A phenylalanine on a helix, with a proline just before it and charged residues farther along, marks the site where an antibody Fv is modelled against a DUF2442 domain-containing protein from the Terrabacteria group.

Target sequence: MLLSYVQLDDGSQLAYSEKRDDGTVRVAVERPVGPGFDHAECFLPAVNWFNVEGFSTDDLDFLTEFVRSNAPFIFELAERQKAGPAVSALAP

Starting Fv: VH: EVQLVQSGAEVKKPGSSVKVSCKASGGTLNDYQVSWVRQAPGQGLEWMGVILIRYDFINYAQKFQGRVTITADESTSTAYMELSSLRSEDTAVYYCARSGDDLGEFLALAYWGQGTLVTVSS VL: NFMLTQPHSVSESPGKTVTISCTRSSGSIGSNPVQWYQQRPGSAPTTVIYDDSNRASGVPDRFSGSIDSSSNSASLTISGLKTEDEADYYCQSQDASHAELVFGGGTKLTVL

Predicted complex (target, then binder):
Amino acid sequence: MLLSYVQLDDGSQLAYSEKRDDGTVRVAVERPVGPGFDHAECFLPAVNWFNVEGFSTDDLDFLTEFVRSNAPFIFELAERQKAGPAVSALAP
Amino acid sequence: EVQLVQSGAEVKKPGSSVKVSCKASGGTLNDYQVSWVRQAPGQGLEWMGVILIRYDFINYAQKFQGRVTITADESTSTAYMELSSLRSEDTAVYYCARSGDDLGEFLALAYWGQGTLVTVSS
Amino acid sequence: NFMLTQPHSVSESPGKTVTISCTRSSGSIGSNPVQWYQQRPGSAPTTVIYDDSNRASGVPDRFSGSIDSSSNSASLTISGLKTEDEADYYCQSQDASHAELVFGGGTKLTVL
């Protein structure tokens, strides 16, 4: 399940998963654009973007730096989120 | 109970560097965020940066970017902070601090080292 | 980057109640969890409150934390004030947009 981490200045919502069995954490970003959303996902620690919709290369460069800078905090939150209640992190 | 033990006080000349160590006993640093925080005499707390040792994820406060280097040795559960190009205004107590164990203690600095006084004088 | 502003000092008599404020300069105080630390002279800080309102282990229930969105501030409230509560108190939050932890300027509590 994804939990909200932060809303960026452009309205993007960044969310993270619990720490997965393989030691990775899934990160998802959604930005509202008219009737729909731009979307991208990656895994920590690799920060390998996939399922990219609407974000430009410059957008992904910024998001890469942002995610890497915040990784210590995101991993801490993910590590502690073992059997917590599910929440919708990407709700508009 | 985890205790964070830091290296001893240091007296440094301007322009030099200092490296402070922070070692866990009775527990580990490896699976937790470890932050470095300084406090100049009579002043407040100032966050310098963080490391997540297991993955070598590191971030620095913008004010210290380019002068601070945070490293760790996972095998000894020890974190290090090095501050270069020292000036008199870098005279402060330098603390390491680790995140807590309990659910909901995320982003809290739950365990603090005893502090390391670094004095920079000409 | 935002700042957290605290009163420089507060004082109150034993047995009374004191409230220390922590006001966020930009963005919402409710966006990030707020911690409170106690620091006695010559000692390292210790956690009093985490995640806005949760007491750290061993902290008496006369310490409480709260958020006031209308003033964009967090508060530490100490009731039944004791002389041992005399210390500096710091609030702390996270600036996720800049990947930093942010401390308030600190408040010296004097118990008269």

All structures here are computer models, and all effects on binding are predicted from them, not measured. Numbering runs sequentially along each chain and follows no antibody scheme. Binder residues are marked heavy or light; all others belong to the target. Each mutant is made from, and compared with, the best design so far, called the parent, which stays unless a mutant beats it.

How do heavy Tyr55 to Glu and light Gln94 to Val affect recognition of the target? The tyrosine, in CDR-H2, hydrogen-bonds to Lys19 and rests on Phe75; the glutamine, in CDR-L3, hydrogen-bonds to Tyr5.

Predicted recognition suffers. The mutant cannot be placed reliably, so the loss of the ring beside Phe75 is only a possible cause.

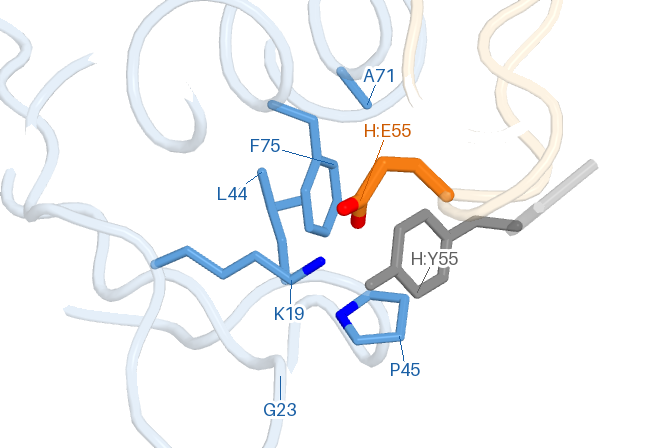
Heavy Tyr55 to Glu is overlaid on the parent's pose, with the old side chain gray, the new one orange, and target residues including Lys19 and Phe75 blue. Each close-up shows one of several predicted models, with close polar atoms joined by dashes; some don't hold up in repeat predictions, and the text doesn't count them.

Is binding tighter, looser or the same with heavy Leu107 to His and light Ala96 to Trp? The CDR-H3 leucine touches Phe73, while the CDR-L3 alanine sits against Tyr5 and Val6 and makes a backbone hydrogen bond to Asn70.

Looser, by prediction, with no dependable pose. Histidine may be too polar for its surroundings, or tryptophan too bulky for the alanine's place.

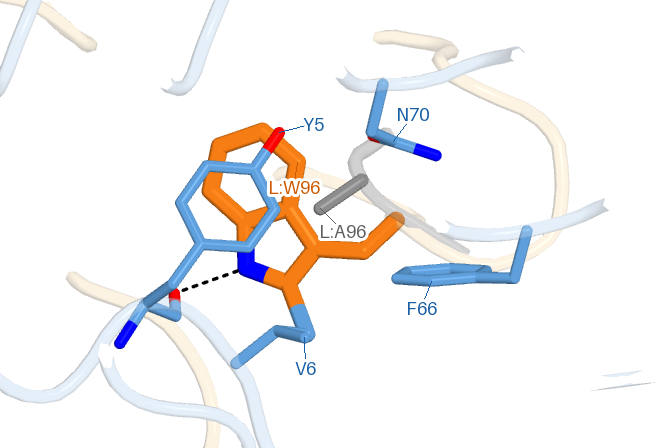
Light Ala96 to Trp is shown with target Tyr5, Val6, Phe66 and Asn70.

Would you agree that heavy Val50 to Leu with heavy Tyr55 to Gln makes a better binder? In the parent's CDR-H2, the valine meets Pro72 and Phe73, and the tyrosine Lys19 and Phe75.

No, it is predicted to be about equal, and the parent stays. In a shifted pose, the leucine keeps Phe73, the glutamine touches Pro72 and hydrogen-bonds to Glu76, and heavy Arg54 forms a salt bridge with Glu76. These polar gains may offset packing lost at Pro45, Ala71 and Phe75.

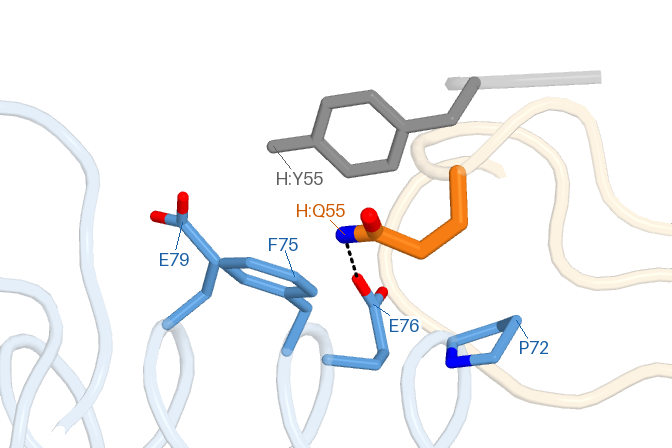
Heavy Tyr55 to Gln appears near target Pro72, Phe75 and Glu76, with the parent overlaid on the new pose.

Is the mutant with heavy Phe106 to Thr and light Gln94 to Ser stronger or weaker than the parent? The CDR-H3 phenylalanine lies against Leu77, and the glutamine bonds to Tyr5.

Weaker, as computed. No trustworthy pose emerges, though both shorter side chains could fall short of their former partners.

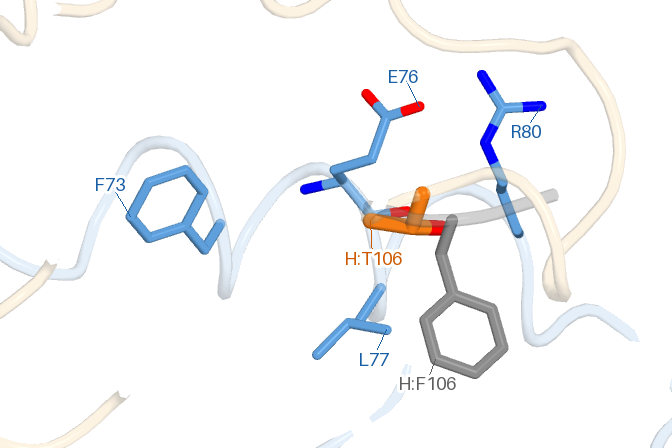
Heavy Phe106 to Thr is overlaid on the parent's pose beside target Phe73, Leu77 and Arg80.

How does binding shift, if at all, with heavy Phe57 to Ile, heavy Ile58 to Val and light Ala96 to Tyr? The CDR-H2 phenylalanine covers Pro45, Ala71, Pro72 and Phe75, its neighbour grazes Pro72, and the alanine meets Tyr5, Val6 and Asn70.

Predicted binding shifts downward. The pose is too uncertain to assign a cause, although a large ring again replaces the small light Ala96.

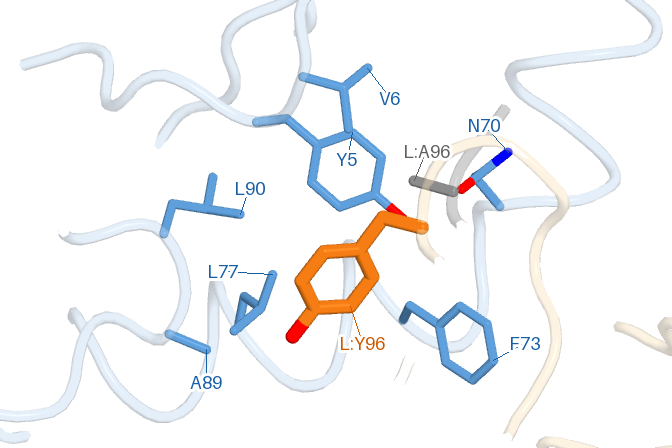
Light Ala96 to Tyr is shown with target residues including Tyr5, Val6 and Asn70.

Briefly, what do heavy Gln33 to Gly, heavy Val50 to Ala and heavy Tyr55 to Pro do to binding? The CDR-H1 glutamine touches Phe73 and Glu76, with a backbone hydrogen bond to the latter; the valine meets Pro72 and Phe73, and the tyrosine Lys19 and Phe75.

They are predicted to impair it, and the model finds no reliable placement. All three remove side-chain bulk that faces the helix, and proline may also distort CDR-H2.

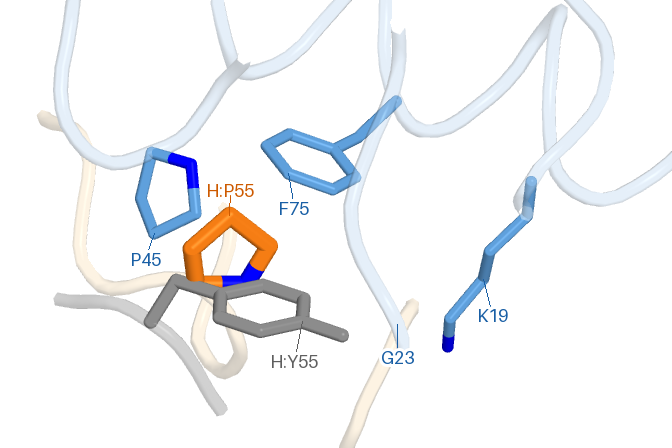
Heavy Tyr55 to Pro is overlaid on the parent's pose beside target Lys19, Gly23, Pro45 and Phe75.

What effect do heavy Phe57 to Leu and light Gln94 to Leu have on recognition? The ring spans Pro45, Ala71, Pro72 and Phe75, and the amide bonds to Tyr5.

Predicted recognition improves greatly, and this mutant becomes the parent. Heavy Leu57 keeps all the ring's partners except Pro45, and light Leu94 settles against Phe73. Heavy Gln33 gains a hydrogen bond to Glu76 and heavy Asp102 a backbone one to Arg80, while heavy Tyr55 loses its bond to Lys19. A nonpolar partner plausibly suits Phe73, but neither substitution can be credited alone.

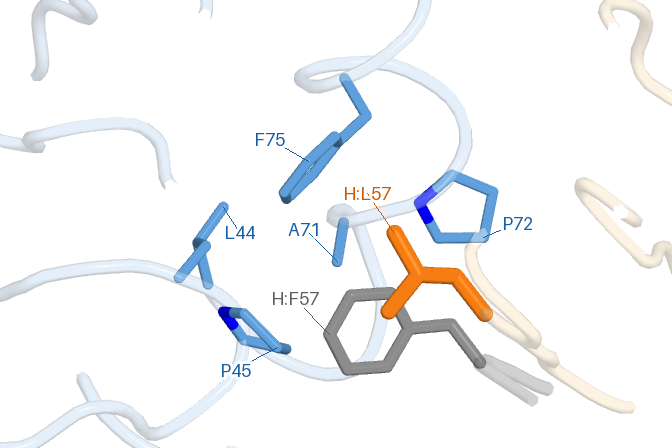
Heavy Phe57 to Leu is shown with target Leu44, Pro45, Ala71, Pro72 and Phe75.

What is your verdict on heavy Leu57 to Val with heavy Asp102 to Lys: tighter, looser or the same? The leucine covers Ala71, Pro72 and Phe75, and the CDR-H3 aspartate has its backbone bond to Arg80.

Far looser, as modelled. Valine reaches the same residues, but heavy Leu52 loses Pro72, and the lysine only brushes Arg80. Thinner packing and a positive charge near an arginine may both contribute.

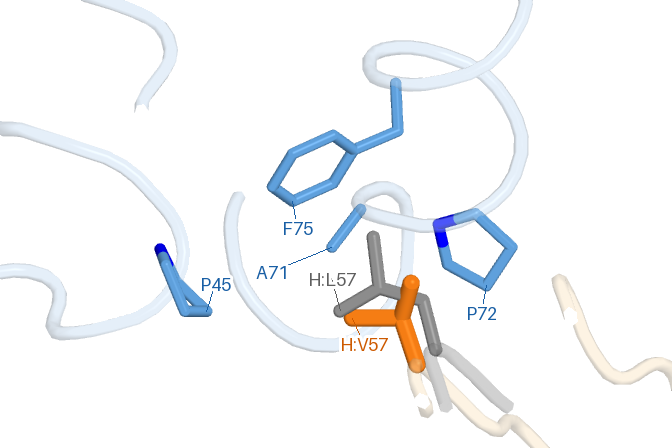
Heavy Leu57 to Val is shown with target Pro45, Ala71, Pro72 and Phe75.

Do you agree or disagree that heavy Leu57 to Trp with light Ser97 to Ile binds better than the parent? The leucine rests on Ala71, Pro72 and Phe75, and the CDR-L3 serine hydrogen-bonds to the backbone of Leu90.

Disagree; it is predicted to bind far worse. Tryptophan reaches Leu44 and Pro45 but leaves Pro72, and isoleucine meets Val6 and Leu8. The pose shifts, breaking the hydrogen bonds from heavy Gln33 to Glu76 and heavy Tyr55 to Glu79. The added bulk may displace the binder at a cost that the new contacts cannot repay.

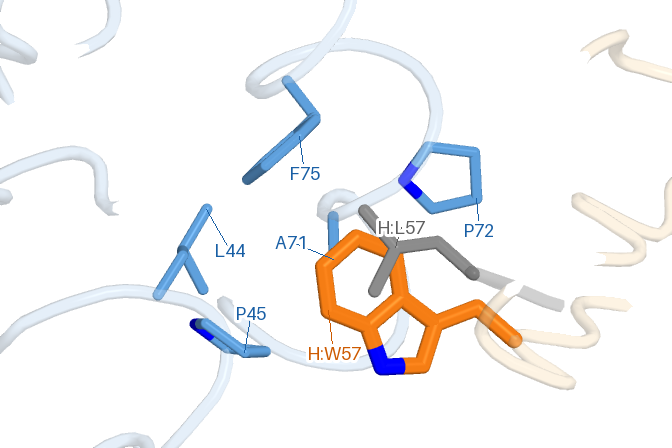
Heavy Leu57 to Trp is shown with target Leu44, Pro45, Ala71, Pro72 and Phe75.

Does heavy Leu57 to Val with heavy Leu103 to Asp give a stronger or weaker binder? The first leucine meets Ala71, Pro72 and Phe75; the second, in CDR-H3, lies along Arg80, Lys82 and Ala83.

Weaker, by prediction. The aspartate forms a salt bridge with Lys82 but gives up Arg80 and Ala83. Valine keeps its partners, yet heavy Leu52 again loses Pro72, suggesting that valine supports this patch less well than leucine.

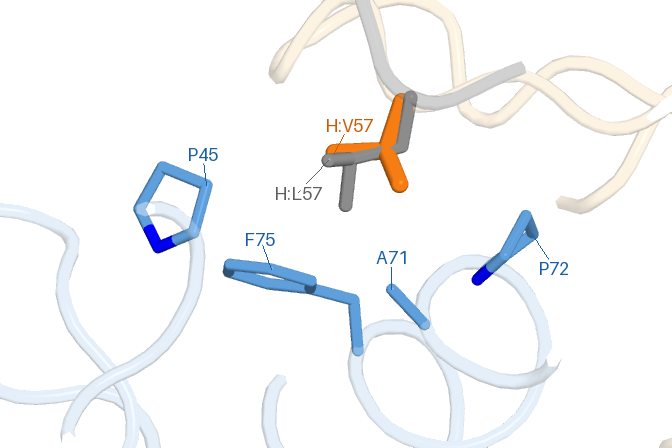
Heavy Leu57 to Val appears beside target Pro45, Ala71, Pro72 and Phe75.

Can you tell how binding shifts, if at all, with heavy Tyr55 to His and light Ala99 to Leu? The tyrosine now touches Lys19 and Phe75 and hydrogen-bonds to Glu79, while the CDR-L3 alanine sits against Ser69 and Asn70.

Computed binding shifts sharply downward. The Fv takes a different pose, with histidine at Tyr5 and Leu77 and leucine at Pro72, Phe73 and Glu76. Perhaps the former arrangement needs the tyrosine or has no room for the leucine.

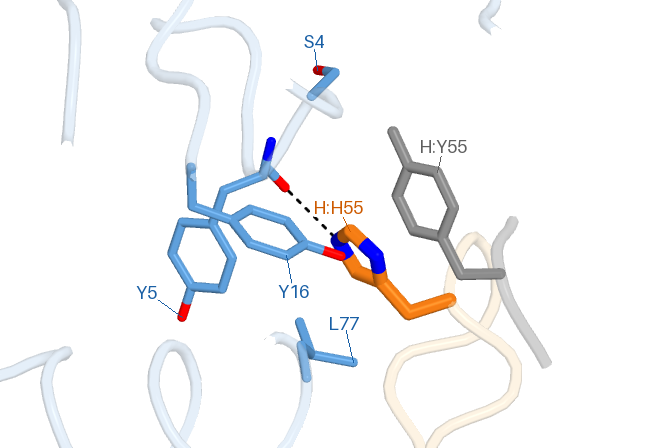
Heavy Tyr55 to His appears near target Ser4, Tyr5, Tyr16 and Leu77, with the parent overlaid on the new pose.

In short, what do heavy Leu103 to Pro and heavy Phe106 to Arg do to binding? The leucine contacts Arg80, Lys82 and Ala83, and the phenylalanine Leu77 and Pro85.

They improve predicted binding, and both are carried forward. In a shifted pose, proline stays against Arg80 and arginine lies by Glu76 and Glu79. Heavy Trp47 and heavy Val50 pick up Phe73, and heavy Asn59 bonds to the Ser69 backbone, though heavy Gln33 and heavy Tyr55 lose hydrogen bonds to the glutamates. A positive charge probably suits that acidic pair, and proline may steady the loop, but their shares cannot be separated.

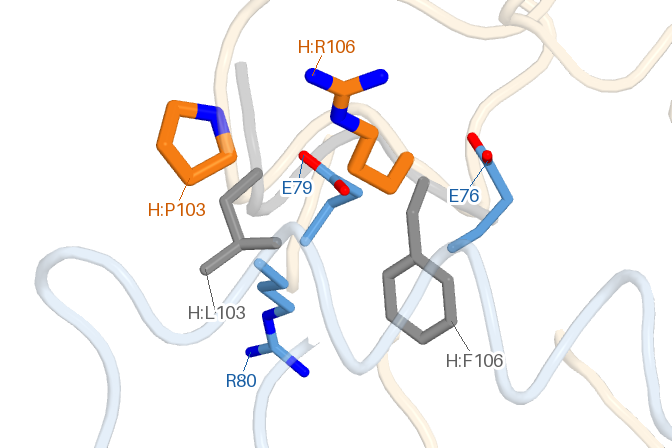
Heavy Phe106 to Arg and heavy Leu103 to Pro appear with target Glu76, Glu79 and Arg80, with the parent overlaid on the new pose.

How is recognition affected by heavy Gly104 to Gln, heavy Arg106 to Met and light Ala99 to Ser? The CDR-H3 glycine skims Arg80, the arginine meets Glu76 and Glu79, and the alanine Ser69 and Asn70.

Recognition is expected to suffer badly. The glutamine finds no lasting partner, methionine moves to Leu77 and Arg80, and serine hydrogen-bonds to Asn70. As the pose shifts, light Asp51 loses a salt bridge with Arg80. Poorer charge pairing along the helix is a likely cause.

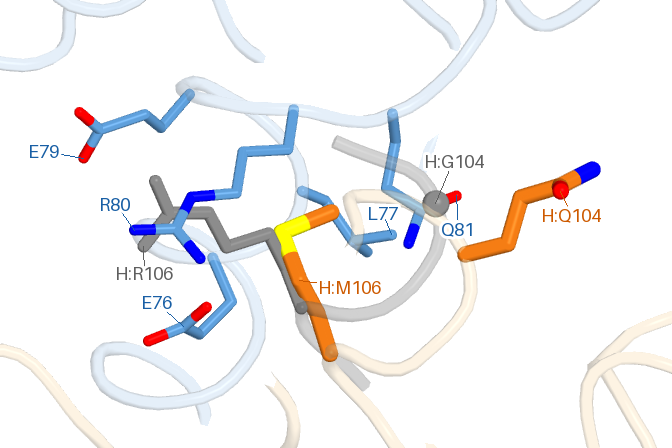
Heavy Arg106 to Met and heavy Gly104 to Gln are shown with target Glu76, Leu77, Glu79 and Arg80.

Would you call binding tighter, looser or the same with heavy Tyr55 to Met and heavy Leu107 to Lys? The tyrosine leans on Phe75, and the leucine on Phe73 and Leu77.

Much looser, by prediction. Without a credible pose the cause is uncertain, but pressing a charged lysine against nonpolar residues would probably be costly.

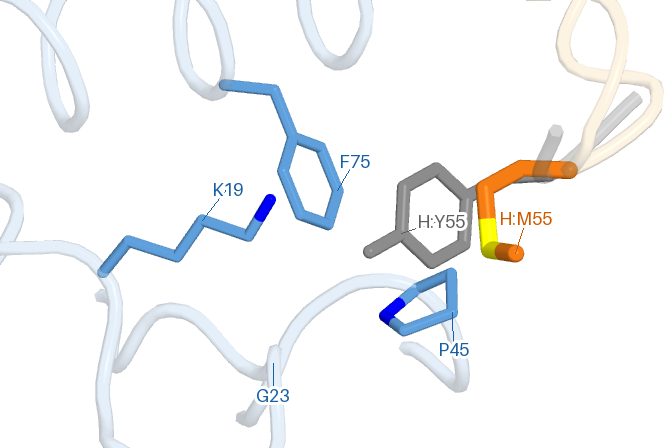
Heavy Tyr55 to Met is overlaid on the parent's pose beside target Lys19, Gly23, Pro45 and Phe75.

Do you accept the claim that heavy Leu57 to Ala with heavy Asn59 to Thr makes a better binder? Here the leucine covers Pro45, Ala71, Pro72 and Phe75, and the CDR-H2 asparagine touches Ser69 and bonds to its backbone.

No, it is computed to bind worse. Threonine preserves the Ser69 interactions, whereas alanine reaches only Pro72, so lost nonpolar packing is the likelier explanation.

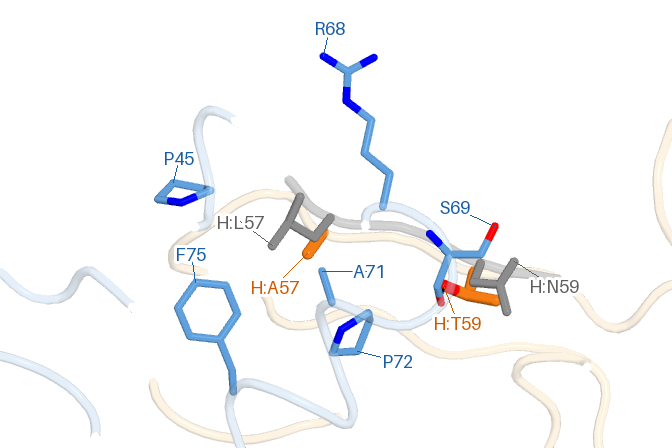
Heavy Leu57 to Ala and heavy Asn59 to Thr are shown with target Pro45, Ser69, Ala71, Pro72 and Phe75.

Is the binder stronger or weaker with light Ala96 to Met and light Leu101 to Pro? In CDR-L3, the alanine meets Tyr5, Val6 and Asn70, and the leucine Phe73.

Weaker, as modelled. Both new residues keep the old partners, while heavy Gln33 gains packing against Pro72 and light Leu94 loses Tyr5. The contacts explain little; strain in the loop is one possibility.

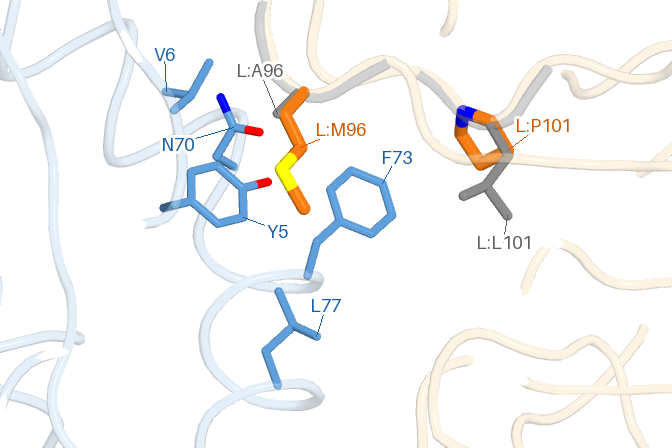
Light Ala96 to Met and light Leu101 to Pro are shown with target Tyr5, Val6, Asn70 and Phe73.

Which way, if any, does binding shift with heavy Gln33 to Val, heavy Gly104 to Glu and light Asp51 to Glu? The glutamine touches Phe73 and Glu76 and bonds to the Pro72 backbone, the glycine skims Arg80, and the CDR-L2 aspartate forms a salt bridge with Arg80.

Predicted binding shifts upward, and this mutant becomes the parent. Valine lies against Pro72 and Glu76, with a backbone hydrogen bond to the latter. Light Glu51 keeps the salt bridge and also rests against Arg80, while heavy Glu104 merely grazes Arg80 and Ala83. Heavy Tyr55 gains Pro45 and a bond to the Gly23 backbone, and heavy Leu107 loses Phe73. Longer reach and more negative charge around Arg80 may help, though no substitution is tested alone.

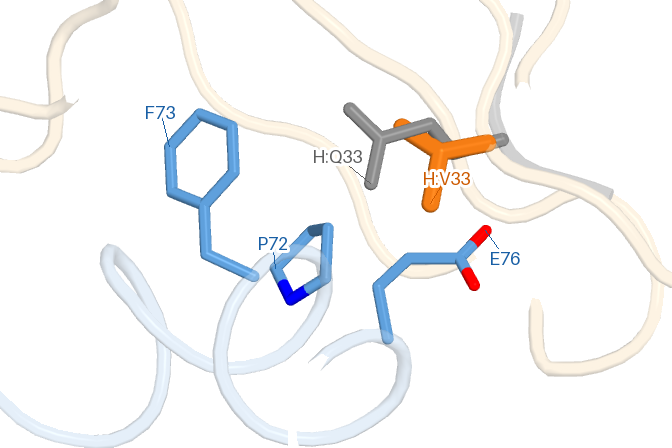
Heavy Gln33 to Val is shown with target Pro72, Phe73 and Glu76.

Briefly, what do heavy Ser99 to Pro and light Glu100 to Pro mean for binding? The CDR-H3 serine hydrogen-bonds to Glu76, and the CDR-L3 glutamate just brushes Phe73.

They severely impair predicted binding. Heavy Pro99 has no hydroxyl to offer Glu76, and although light Pro100 meets Phe73, the pose shifts and heavy Tyr55 trades Gly23 and Pro45 for Lys19. The lost serine bond and altered loop shapes are plausible causes.

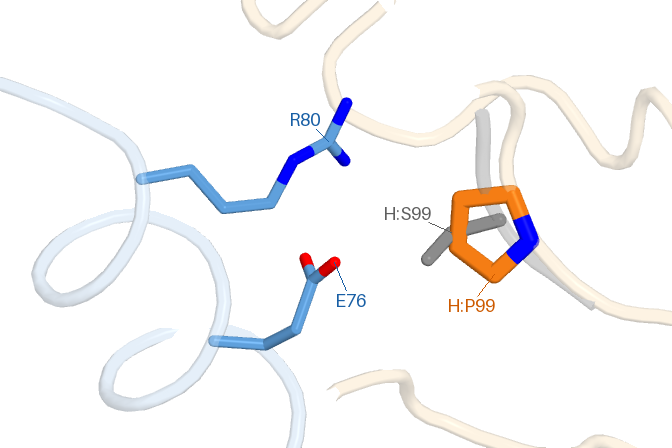
Heavy Ser99 to Pro appears with target Glu76 and Arg80, with the parent overlaid on the new pose.

The best design overall carries heavy Gln33 to Val, heavy Phe57 to Leu, heavy Leu103 to Pro, heavy Gly104 to Glu, heavy Phe106 to Arg, light Asp51 to Glu and light Gln94 to Leu. It is predicted to bind far better than the start, and its interface is modelled with confidence.

Final Fv: VH: EVQLVQSGAEVKKPGSSVKVSCKASGGTLNDYVVSWVRQAPGQGLEWMGVILIRYDLINYAQKFQGRVTITADESTSTAYMELSSLRSEDTAVYYCARSGDDPEERLALAYWGQGTLVTVSS VL: NFMLTQPHSVSESPGKTVTISCTRSSGSIGSNPVQWYQQRPGSAPTTVIYEDSNRASGVPDRFSGSIDSSSNSASLTISGLKTEDEADYYCQSLDASHAELVFGGGTKLTVL

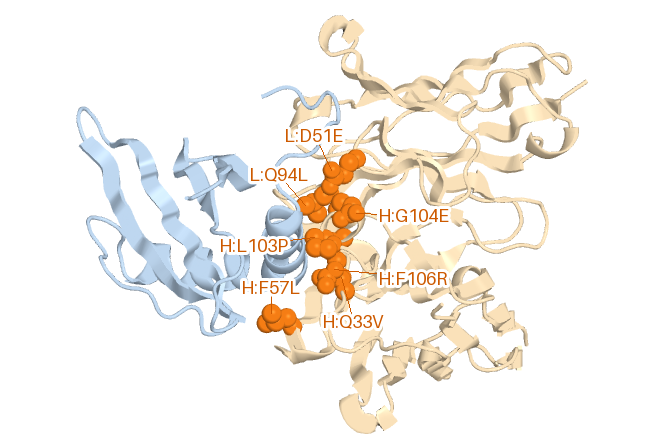
The whole final complex is shown with the target pale blue, the binder pale orange, and side chains that differ from the start as orange spheres.

The predictions favor nonpolar cover for the target's Pro72, Phe73 and Phe75. Heavy Trp47, heavy Val50, light Leu94 and light Leu101 surround Phe73, heavy Val33 meets Pro72, and heavy Leu52 and heavy Leu57 span Pro72 and Phe75. Leucine looks the best fit at heavy position 57, since mutants replacing it with alanine, valine or tryptophan all fall behind. Heavy Tyr55 covers Pro45 and Phe75, and heavy Leu107 covers Leu77.

Farther along the helix, they favor complementary polar groups: heavy Arg106 forming salt bridges with Glu76 and Glu79, the heavy Ser99 hydroxyl at Glu76, and light Glu51 paired with Arg80, with heavy Pro103 alongside. Near Ser69 and Asn70, they favor a hydrogen-bonding side chain at heavy position 59 and small alanines at light positions 96 and 99.

They disfavor bulk at those alanines, polar or charged replacements for heavy Leu107, lysine at heavy position 102 near Arg80, and proline in place of heavy Ser99. Because every mutant combines substitutions, each of these preferences remains an inference.